# Fitting an antibody around a target aspartate

An aspartate flanked by a threonine and an isoleucine sits in a loop at the centre of this site, with helices and strands nearby. The target is a BTB domain-containing protein from Gigaspora rosea, and the binder is an antibody Fv.

Target sequence: MSQLLVRFSNDFAQLLESKYDYNVIVKVGQKSFKLHSLVLYQRSSFFRQELTTATKKNNIIEITLTDITVEAFKILIKVIA

Starting design: VH: QVQLTESGPGLVAPSQSLSITCTVSGFSLTIFAVHWVRQPPGKGLEWLVVILSDGDTYYNSALKSRLSISKDNSKSQVFLKMNSLQTDDTAMYYCARDSGMQYWGQGTTLTVSS VL: DIELTQSPATLSVTPGDSVSLSCRASQSVSRYLHWYQQKSHESPRLLIKYATQSMSGIPSRFSGSGSGTDFTLSINSVETEDFGMYFCQQDNSYPRTFGGGTKLEIK

Predicted complex (target, then binder):
Amino acid sequence: MSQLLVRFSNDFAQLLESKYDYNVIVKVGQKSFKLHSLVLYQRSSFFRQELTTATKKNNIIEITLTDITVEAFKILIKVIA
Amino acid sequence: QVQLTESGPGLVAPSQSLSITCTVSGFSLTIFAVHWVRQPPGKGLEWLVVILSDGDTYYNSALKSRLSISKDNSKSQVFLKMNSLQTDDTAMYYCARDSGMQYWGQGTTLTVSS
Amino acid sequence: DIELTQSPATLSVTPGDSVSLSCRASQSVSRYLHWYQQKSHESPRLLIKYATQSMSGIPSRFSGSGSGTDFTLSINSVETEDFGMYFCQQDNSYPRTFGGGTKLEIK
């Protein structure tokens, strides 16, 4: 049972690192990150709030972070760990 | 939850220096930026300075020579210093988190008077 | 620095009126424009971010529009609790800058 859960977790981690079927773009400075709204919603209270009010364009949610560094963004998303 | 609280001297004589502290809780200074904004009595909001998570800073152009900002991440504190105070520096001083500043402190009043 | 010009400086209305507040930028700020409300003796309250995105808990009578250099905050059917100061703020460039404000007051 625990080995199966570890495998599922690793499979989700690999999907999240891929850009397959992304529905969120987060702009951080000059960089953009393609991500999945469900994972951001489940893994981050900050993004849960942002997703509530975020704008959608062509079924893609766009979030802009103007004062957050790329390094801080990586800590903030916690979606892989 | 997210809170910011300013503390400062209240009354300061002209030509002296201001030191005010923003104490934060509910978020980390290693992730989020903190801004300082002031408001003279009966007047509008004036953006002063920001410190980013990595320590980078950007200042109001007109006040840059008199301002400095620093922080202590482990104490969850951000420090604003302003030199050469004059009576027109009398204002409410706020700290706020992030761009599109959803979270503000209550402010601390600075009066510059003899 | 990007200068924001708010007009009118004062807007006197009767509860129930609908109003528009203007914010104009000296150069394009794209959609990086935020609106704040401030009542006497209170900290500013973020109403709208990125020109059109209403914050959670903001009454639906508030809406934002515009991009580039021309922005509008609209209030449909002003209520007595809406009287106070309104500021725009640009987030396109450092230094960040505020507009001079519009006072919304009872006629």

All structures and binding effects here are computed, not measured. Numbering is sequential along each chain. Binder residues are marked heavy or light, and all others are the target's. Each candidate is compared with the parent sequence, the best design so far.

## 1. Heavy Arg97 and light Arg31

Problem: Does changing heavy arginine 97 to glutamine and light arginine 31 to glycine enhance affinity?

Solution: No, predicted affinity is greatly diminished, and no reliable complex emerges. In the parent, light Arg31 forms a salt bridge with Glu62 and a hydrogen bond to Thr64, both impossible for a glycine. Heavy Arg97 only grazes Phe46, but either change could be responsible.

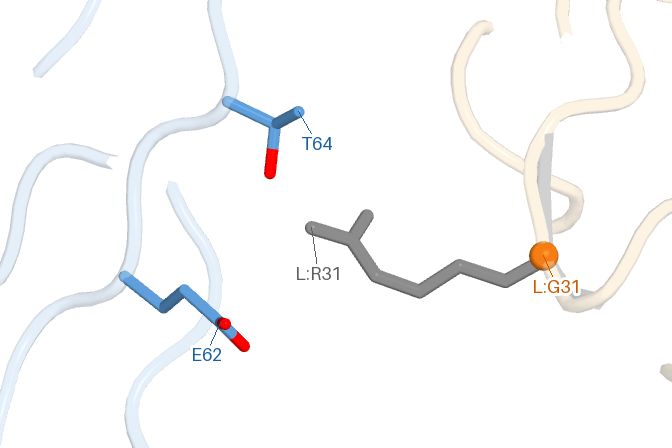
Light arginine 31 to glycine, on the parent's pose near Glu62 and Thr64, with the old side chain gray, the new orange and target residues blue. Here and below, any dashes link polar atoms that lie close in one sampled model; the discussion ignores those that don't recur across predictions.

## 2. Heavy Tyr58 and Ser99

Problem: Predict how heavy tyrosine 58 to aspartate and heavy serine 99 to glycine affect complex formation.

Solution: It is predicted to be strongly disfavoured, leaving the pose uncertain. Heavy Ser99 hydrogen-bonds to Thr66 and rests against Thr66 and Asp67, while heavy Tyr58 has no lasting contact. Glycine may loosen CDR-H3, though its effect is not isolated.

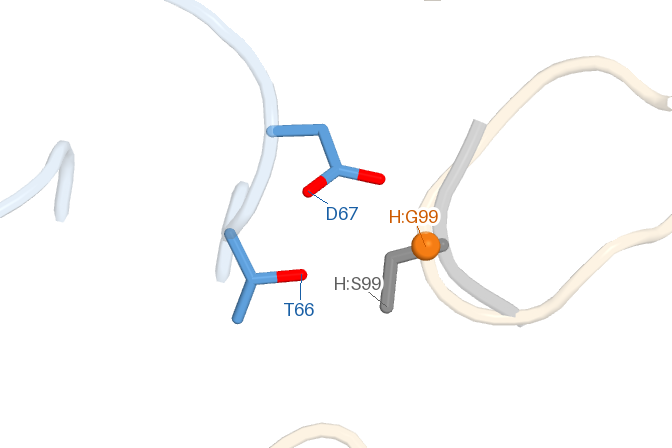
Heavy serine 99 to glycine, on the parent's pose near Thr66 and Asp67.

## 3. Light Tyr50

Problem: Does light tyrosine 50 to phenylalanine give a tighter or a looser binder?

Solution: Tighter, by prediction, and the candidate becomes the parent. The CDR-L2 ring gives up its hydrogen bond to the Thr64 backbone but now lies against Thr66 as well as Thr64. Heavy Ser99 also loses its bond to Thr66. Nonpolar contact with the threonines apparently outweighs these losses.

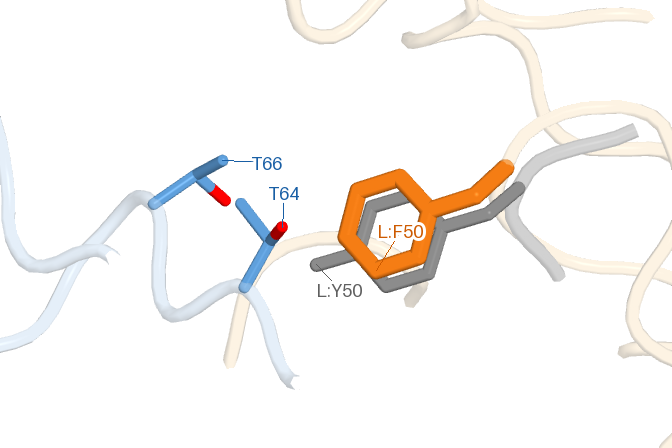
Light tyrosine 50 to phenylalanine, beside Thr64 and Thr66.

## 4. Light Arg31, Asp91 and Tyr94

Problem: What do light arginine 31 to glutamate, aspartate 91 to threonine and tyrosine 94 to histidine do to affinity?

Solution: They lower predicted affinity sharply, and no dependable pose remains. In the parent these residues hydrogen-bond to Thr64, Thr66 and Asp67, respectively. Shorter side chains may fall short of those partners, outweighing any relief of repulsion between light Arg31 and Lys27 or light Asp91 and Asp67.

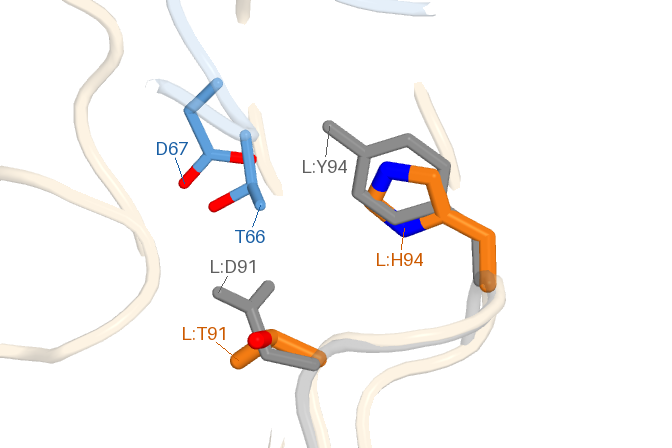
Light tyrosine 94 to histidine and aspartate 91 to threonine, on the parent's pose near Thr66 and Asp67.

## 5. Heavy Ser53 and Asp54

Problem: Do heavy serine 53 to phenylalanine and aspartate 54 to glutamate leave binding intact?

Solution: No, predicted binding is severely impaired, with no trustworthy pose. Heavy Ser53 in CDR-H2 hydrogen-bonds to Thr69, which heavy Asp54 merely brushes. Phenylalanine cannot keep that bond, and the larger pair may crowd the target loop.

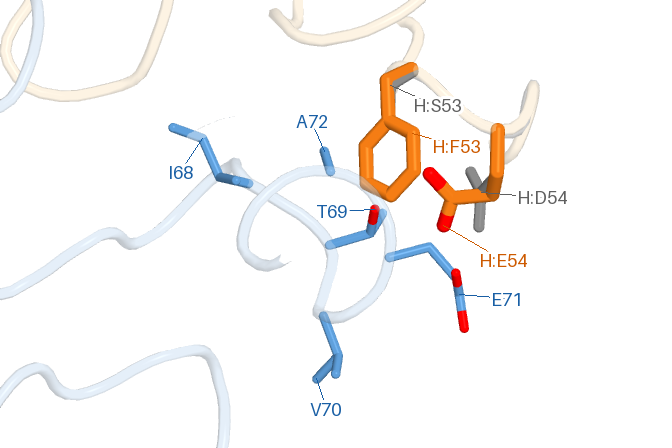
Heavy serine 53 to phenylalanine and aspartate 54 to glutamate, on the parent's pose near Ile68 through Ala72.

## 6. Heavy Phe32, heavy His35 and light Ser56

Problem: Is binding better with heavy phenylalanine 32 to proline, heavy histidine 35 to leucine and light serine 56 to proline?

Solution: No, it is predicted to be much worse, and the complex is unresolved. The changes remove a ring lying against Phe46 and Ile68 and a histidine bonded to Asp67. Light Ser56 hardly reaches Thr53, but either proline could also distort its loop.

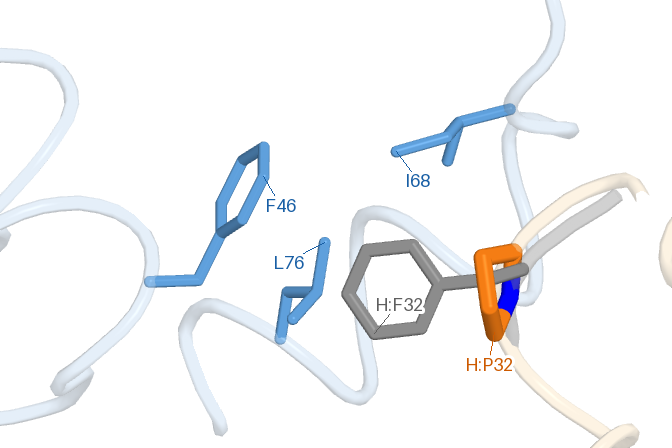
Heavy phenylalanine 32 to proline, on the parent's pose near Phe46, Ile68 and Leu76.

## 7. Heavy Tyr103

Problem: Does heavy tyrosine 103 to histidine enhance affinity?

Solution: No, predicted affinity is diminished. Both rings only skim Gln49, so local contacts explain little. Light Gln53, however, loses its hydrogen bond to Thr53 and its packing against Thr53 and Thr55, suggesting an indirect effect.

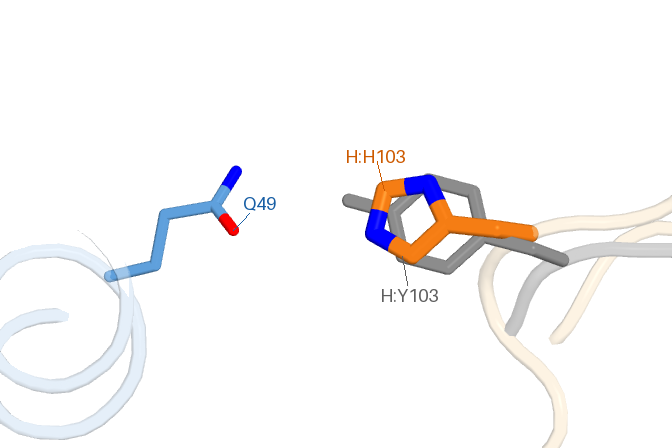
Heavy tyrosine 103 to histidine, beside Gln49.

## 8. Heavy Phe32, heavy Asp54 and light Phe50

Problem: Predict how heavy phenylalanine 32 to leucine, heavy aspartate 54 to glycine and light phenylalanine 50 to isoleucine affect complex formation.

Solution: It is predicted to be heavily disfavoured, without a credible pose. Heavy Phe32 covers Phe46 and Ile68, and light Phe50 covers Thr64 and Thr66. Smaller branched side chains may not replace these flat rings, though the glycine near Thr69 could also contribute.

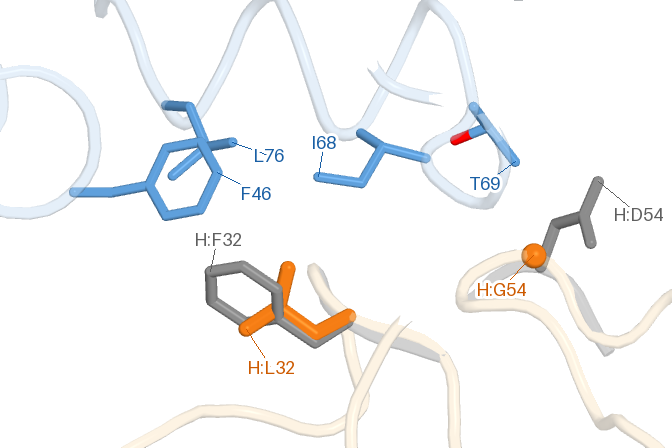
Heavy phenylalanine 32 to leucine and aspartate 54 to glycine, on the parent's pose near Phe46, Ile68, Thr69 and Leu76.

## 9. Light Arg31 and Gln53

Problem: Do light arginine 31 to lysine and glutamine 53 to threonine give a tighter or a looser binder?

Solution: Much looser, by prediction, with no settled pose. Light Gln53 hydrogen-bonds to the side chain and backbone of Thr53 and touches Thr55, a reach threonine probably lacks. Lysine keeps the positive charge but may miss the arginine's bond to Thr64.

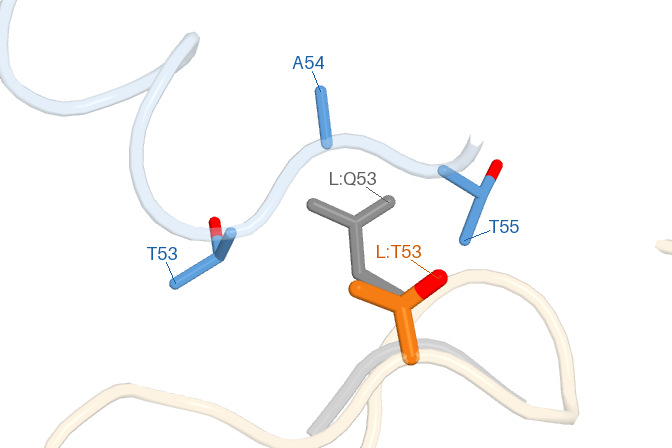
Light glutamine 53 to threonine, on the parent's pose near Thr53, Ala54 and Thr55.

## 10. Light Tyr94

Problem: What does light tyrosine 94 to phenylalanine do to affinity?

Solution: It lowers predicted affinity drastically, and the pose becomes unreliable. The only group removed is the CDR-L3 hydroxyl that bonds to Asp67. A carboxylate enclosed in an interface needs hydrogen-bond donors, which probably makes this hydroxyl more valuable than the one removed from light Tyr50.

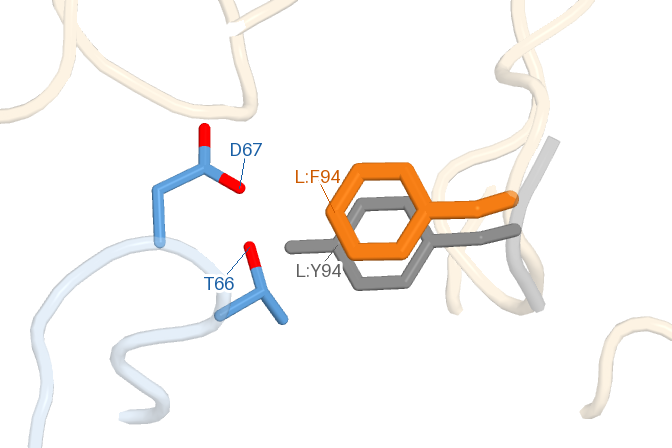
Light tyrosine 94 to phenylalanine, beside Thr66 and Asp67.

## 11. Heavy Asp98 and Ser99

Problem: Do heavy aspartate 98 to alanine and serine 99 to histidine leave binding intact?

Solution: Yes, predicted binding improves, and both changes carry forward. Heavy Ala98 nestles against Asp67, which the aspartate scarcely touched, and removes a nearby negative charge. Heavy Ser99 offered a backbone bond to Asp67. The histidine instead reaches Phe46 and Leu65 and hydrogen-bonds to Glu50 and the backbones of Thr64 and Thr66. Either change, or both, may supply the gain.

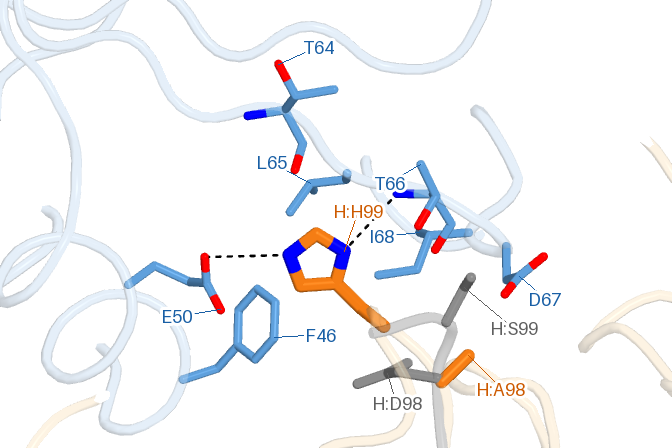
Heavy serine 99 to histidine and aspartate 98 to alanine, with the parent laid onto the new pose, near Phe46, Glu50 and Thr64 through Ile68.

## 12. Heavy Ile31, heavy Arg97 and light Tyr94

Problem: Is binding better with heavy isoleucine 31 to leucine, heavy arginine 97 to tyrosine and light tyrosine 94 to tryptophan?

Solution: No, it is predicted to be far worse. Tryptophan loses the bond to Asp67, a plausible cause given candidate 10. The leucine keeps Ile75 but trades Leu76 for Ala72, while heavy position 97 still only grazes Phe46. Heavy His99 also loses its bonds to the target backbone, and heavy Ala33 its packing against Asp67.

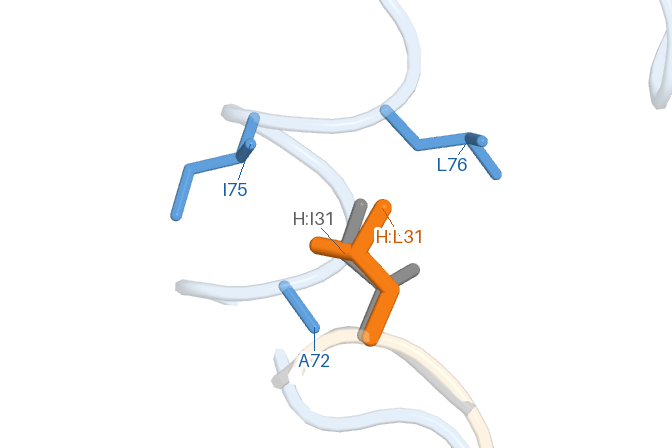
Heavy isoleucine 31 to leucine, beside Ala72, Ile75 and Leu76.

## 13. Heavy Ala98 and light Arg31

Problem: Does changing heavy alanine 98 to serine and light arginine 31 to threonine enhance affinity?

Solution: No, predicted affinity is comparable, and the parent stays. Serine sits against Asp67 as alanine does, while threonine drops the bond to Thr64. Unless the effects cancel, light Arg31 seems dispensable in this parent.

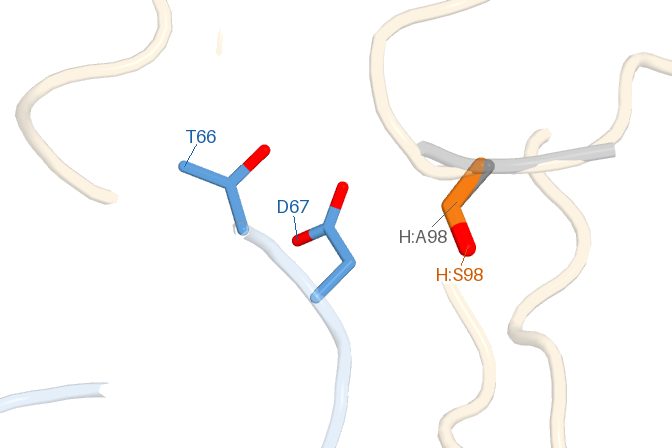
Heavy alanine 98 to serine, beside Thr66 and Asp67.

## 14. Heavy Asp56, heavy Gly100 and light Asp91

Problem: Predict how heavy aspartate 56 to asparagine, heavy glycine 100 to leucine and light aspartate 91 to glutamate affect complex formation.

Solution: It is predicted to be favoured, and all three enter the parent. Heavy Leu100 makes a backbone hydrogen bond to Thr66, which glycine hardly contacted, perhaps by steadying CDR-H3. Light Glu91 keeps the bond to Thr66 and remains near the like-charged Asp67. Heavy position 56 stays out of steady contact.

Elsewhere, heavy His99 gains Ile68 but loses its Thr64 bond, and light Lys49 gains a bond to Thr53. Heavy Ala33 and light Tyr32 lose packing against the target loop. No single change can take the credit.

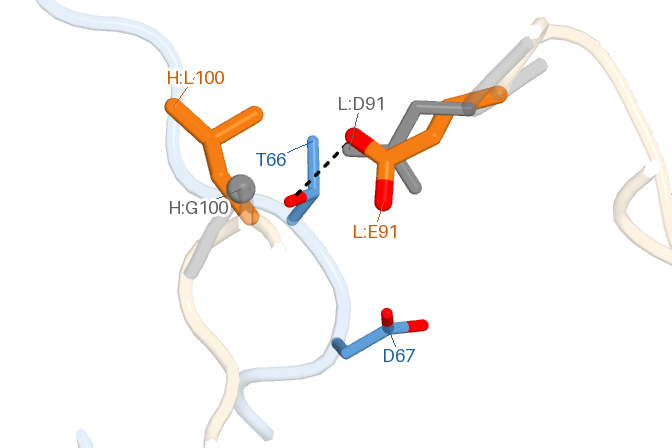
Light aspartate 91 to glutamate and heavy glycine 100 to leucine, beside Thr66 and Asp67.

## 15. Heavy Leu52, light Phe50 and light Tyr94

Problem: Do heavy leucine 52 to phenylalanine, light phenylalanine 50 to tyrosine and light tyrosine 94 to phenylalanine give a tighter or a looser binder?

Solution: Looser, by prediction. Heavy position 52 still rests against Asp67, and light Tyr50 regains its bond to the Thr64 backbone while touching both threonines. However, light Phe94 cannot bond to Asp67, and heavy Leu100 loses its bond to Thr66. These losses probably dominate.

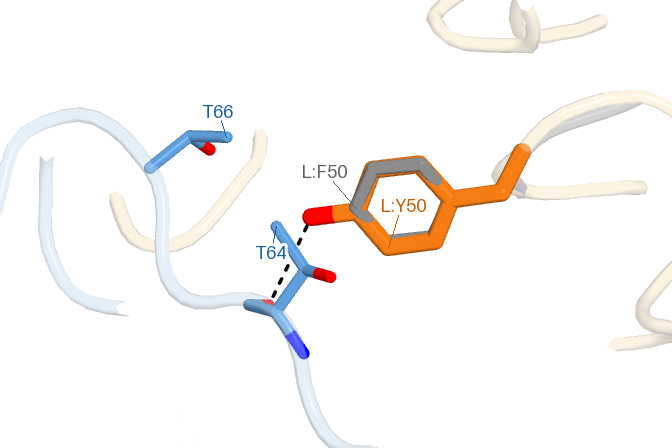
Light phenylalanine 50 to tyrosine, beside Thr64 and Thr66.

## 16. Heavy Ala33, His35 and Arg97

Problem: What do heavy alanine 33 to arginine, histidine 35 to tryptophan and arginine 97 to isoleucine do to affinity?

Solution: They lower predicted affinity steeply, leaving no convincing pose. An arginine near Asp67 offers complementary charge, but together with tryptophan it may overfill the space and disrupt the bond heavy His35 provides. Losing heavy Arg97, despite its faint contact with Phe46, may also matter.

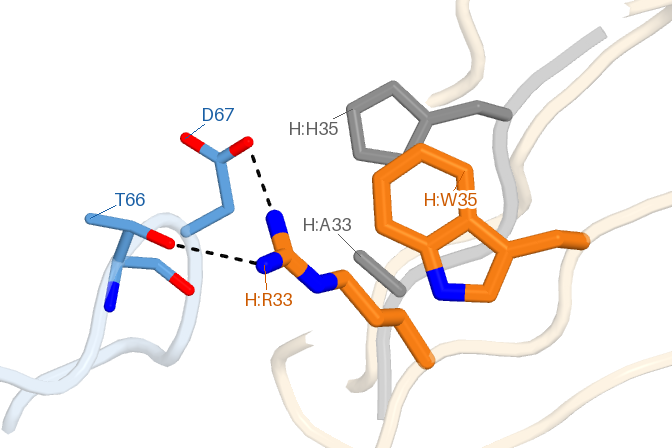
Heavy alanine 33 to arginine and histidine 35 to tryptophan, on the parent's pose near Thr66 and Asp67.

## 17. Light Lys49

Problem: Does light lysine 49 to leucine leave binding intact?

Solution: No, predicted binding is impaired. This framework lysine forms a salt bridge with Glu50 and a hydrogen bond to Thr53, whereas leucine makes no lasting contact. This polar helix face appears to need a long, positively charged partner.

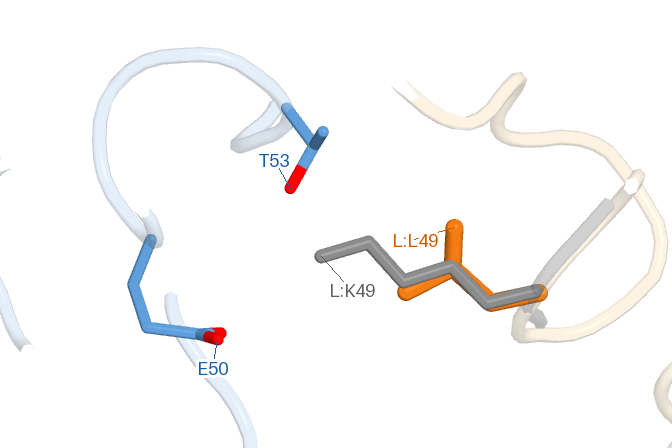
Light lysine 49 to leucine, beside Glu50 and Thr53.

## What the target wants

Candidate 14 is the best design, predicted to bind far better than the start and with a confidently modelled interface. It carries heavy Asn56, Ala98, His99 and Leu100, and light Phe50 and Glu91.

Final design: VH: QVQLTESGPGLVAPSQSLSITCTVSGFSLTIFAVHWVRQPPGKGLEWLVVILSDGNTYYNSALKSRLSISKDNSKSQVFLKMNSLQTDDTAMYYCARAHLMQYWGQGTTLTVSS VL: DIELTQSPATLSVTPGDSVSLSCRASQSVSRYLHWYQQKSHESPRLLIKFATQSMSGIPSRFSGSGSGTDFTLSINSVETEDFGMYFCQQENSYPRTFGGGTKLEIK

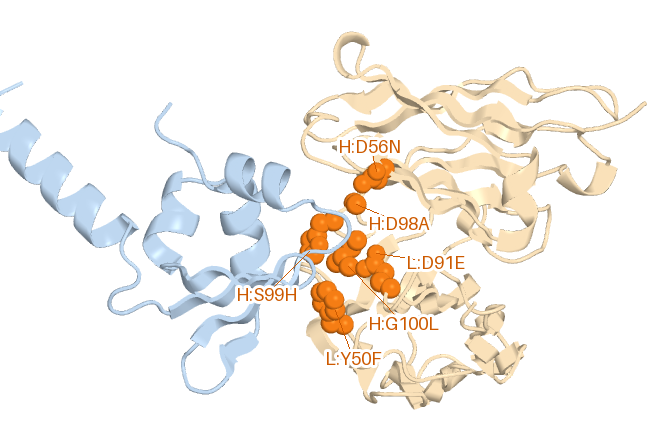
The final complex, with the target pale blue, the binder pale orange and side chains that differ from the start as orange spheres.

The predictions favour surrounding Asp67 with polar partners: hydrogen bonds from light Tyr94 and heavy His35, and a salt bridge from light Arg96. Heavy Leu52 and a small residue at heavy 98 pack beside it. Thr66 pairs with light Glu91 and the heavy Leu100 backbone, and Thr69 with heavy Ser53.

Around that core, they favour a plain aromatic ring at light 50 over Thr64 and Thr66, and hydrophobic heavy Ile31 and Phe32 against Phe46, Ile68, Ile75 and Leu76. Heavy His99 combines packing with hydrogen bonding, light Lys49 answers Glu50, and light Gln53 reaches Thr55.

Single changes argue against removing the light Tyr94 hydroxyl, replacing light Lys49 with leucine, or exchanging heavy Tyr103 for histidine. Combined changes suggest, less certainly, avoiding bulky residues at heavy 33, 35 and 53, and keeping heavy Phe32 and Arg97.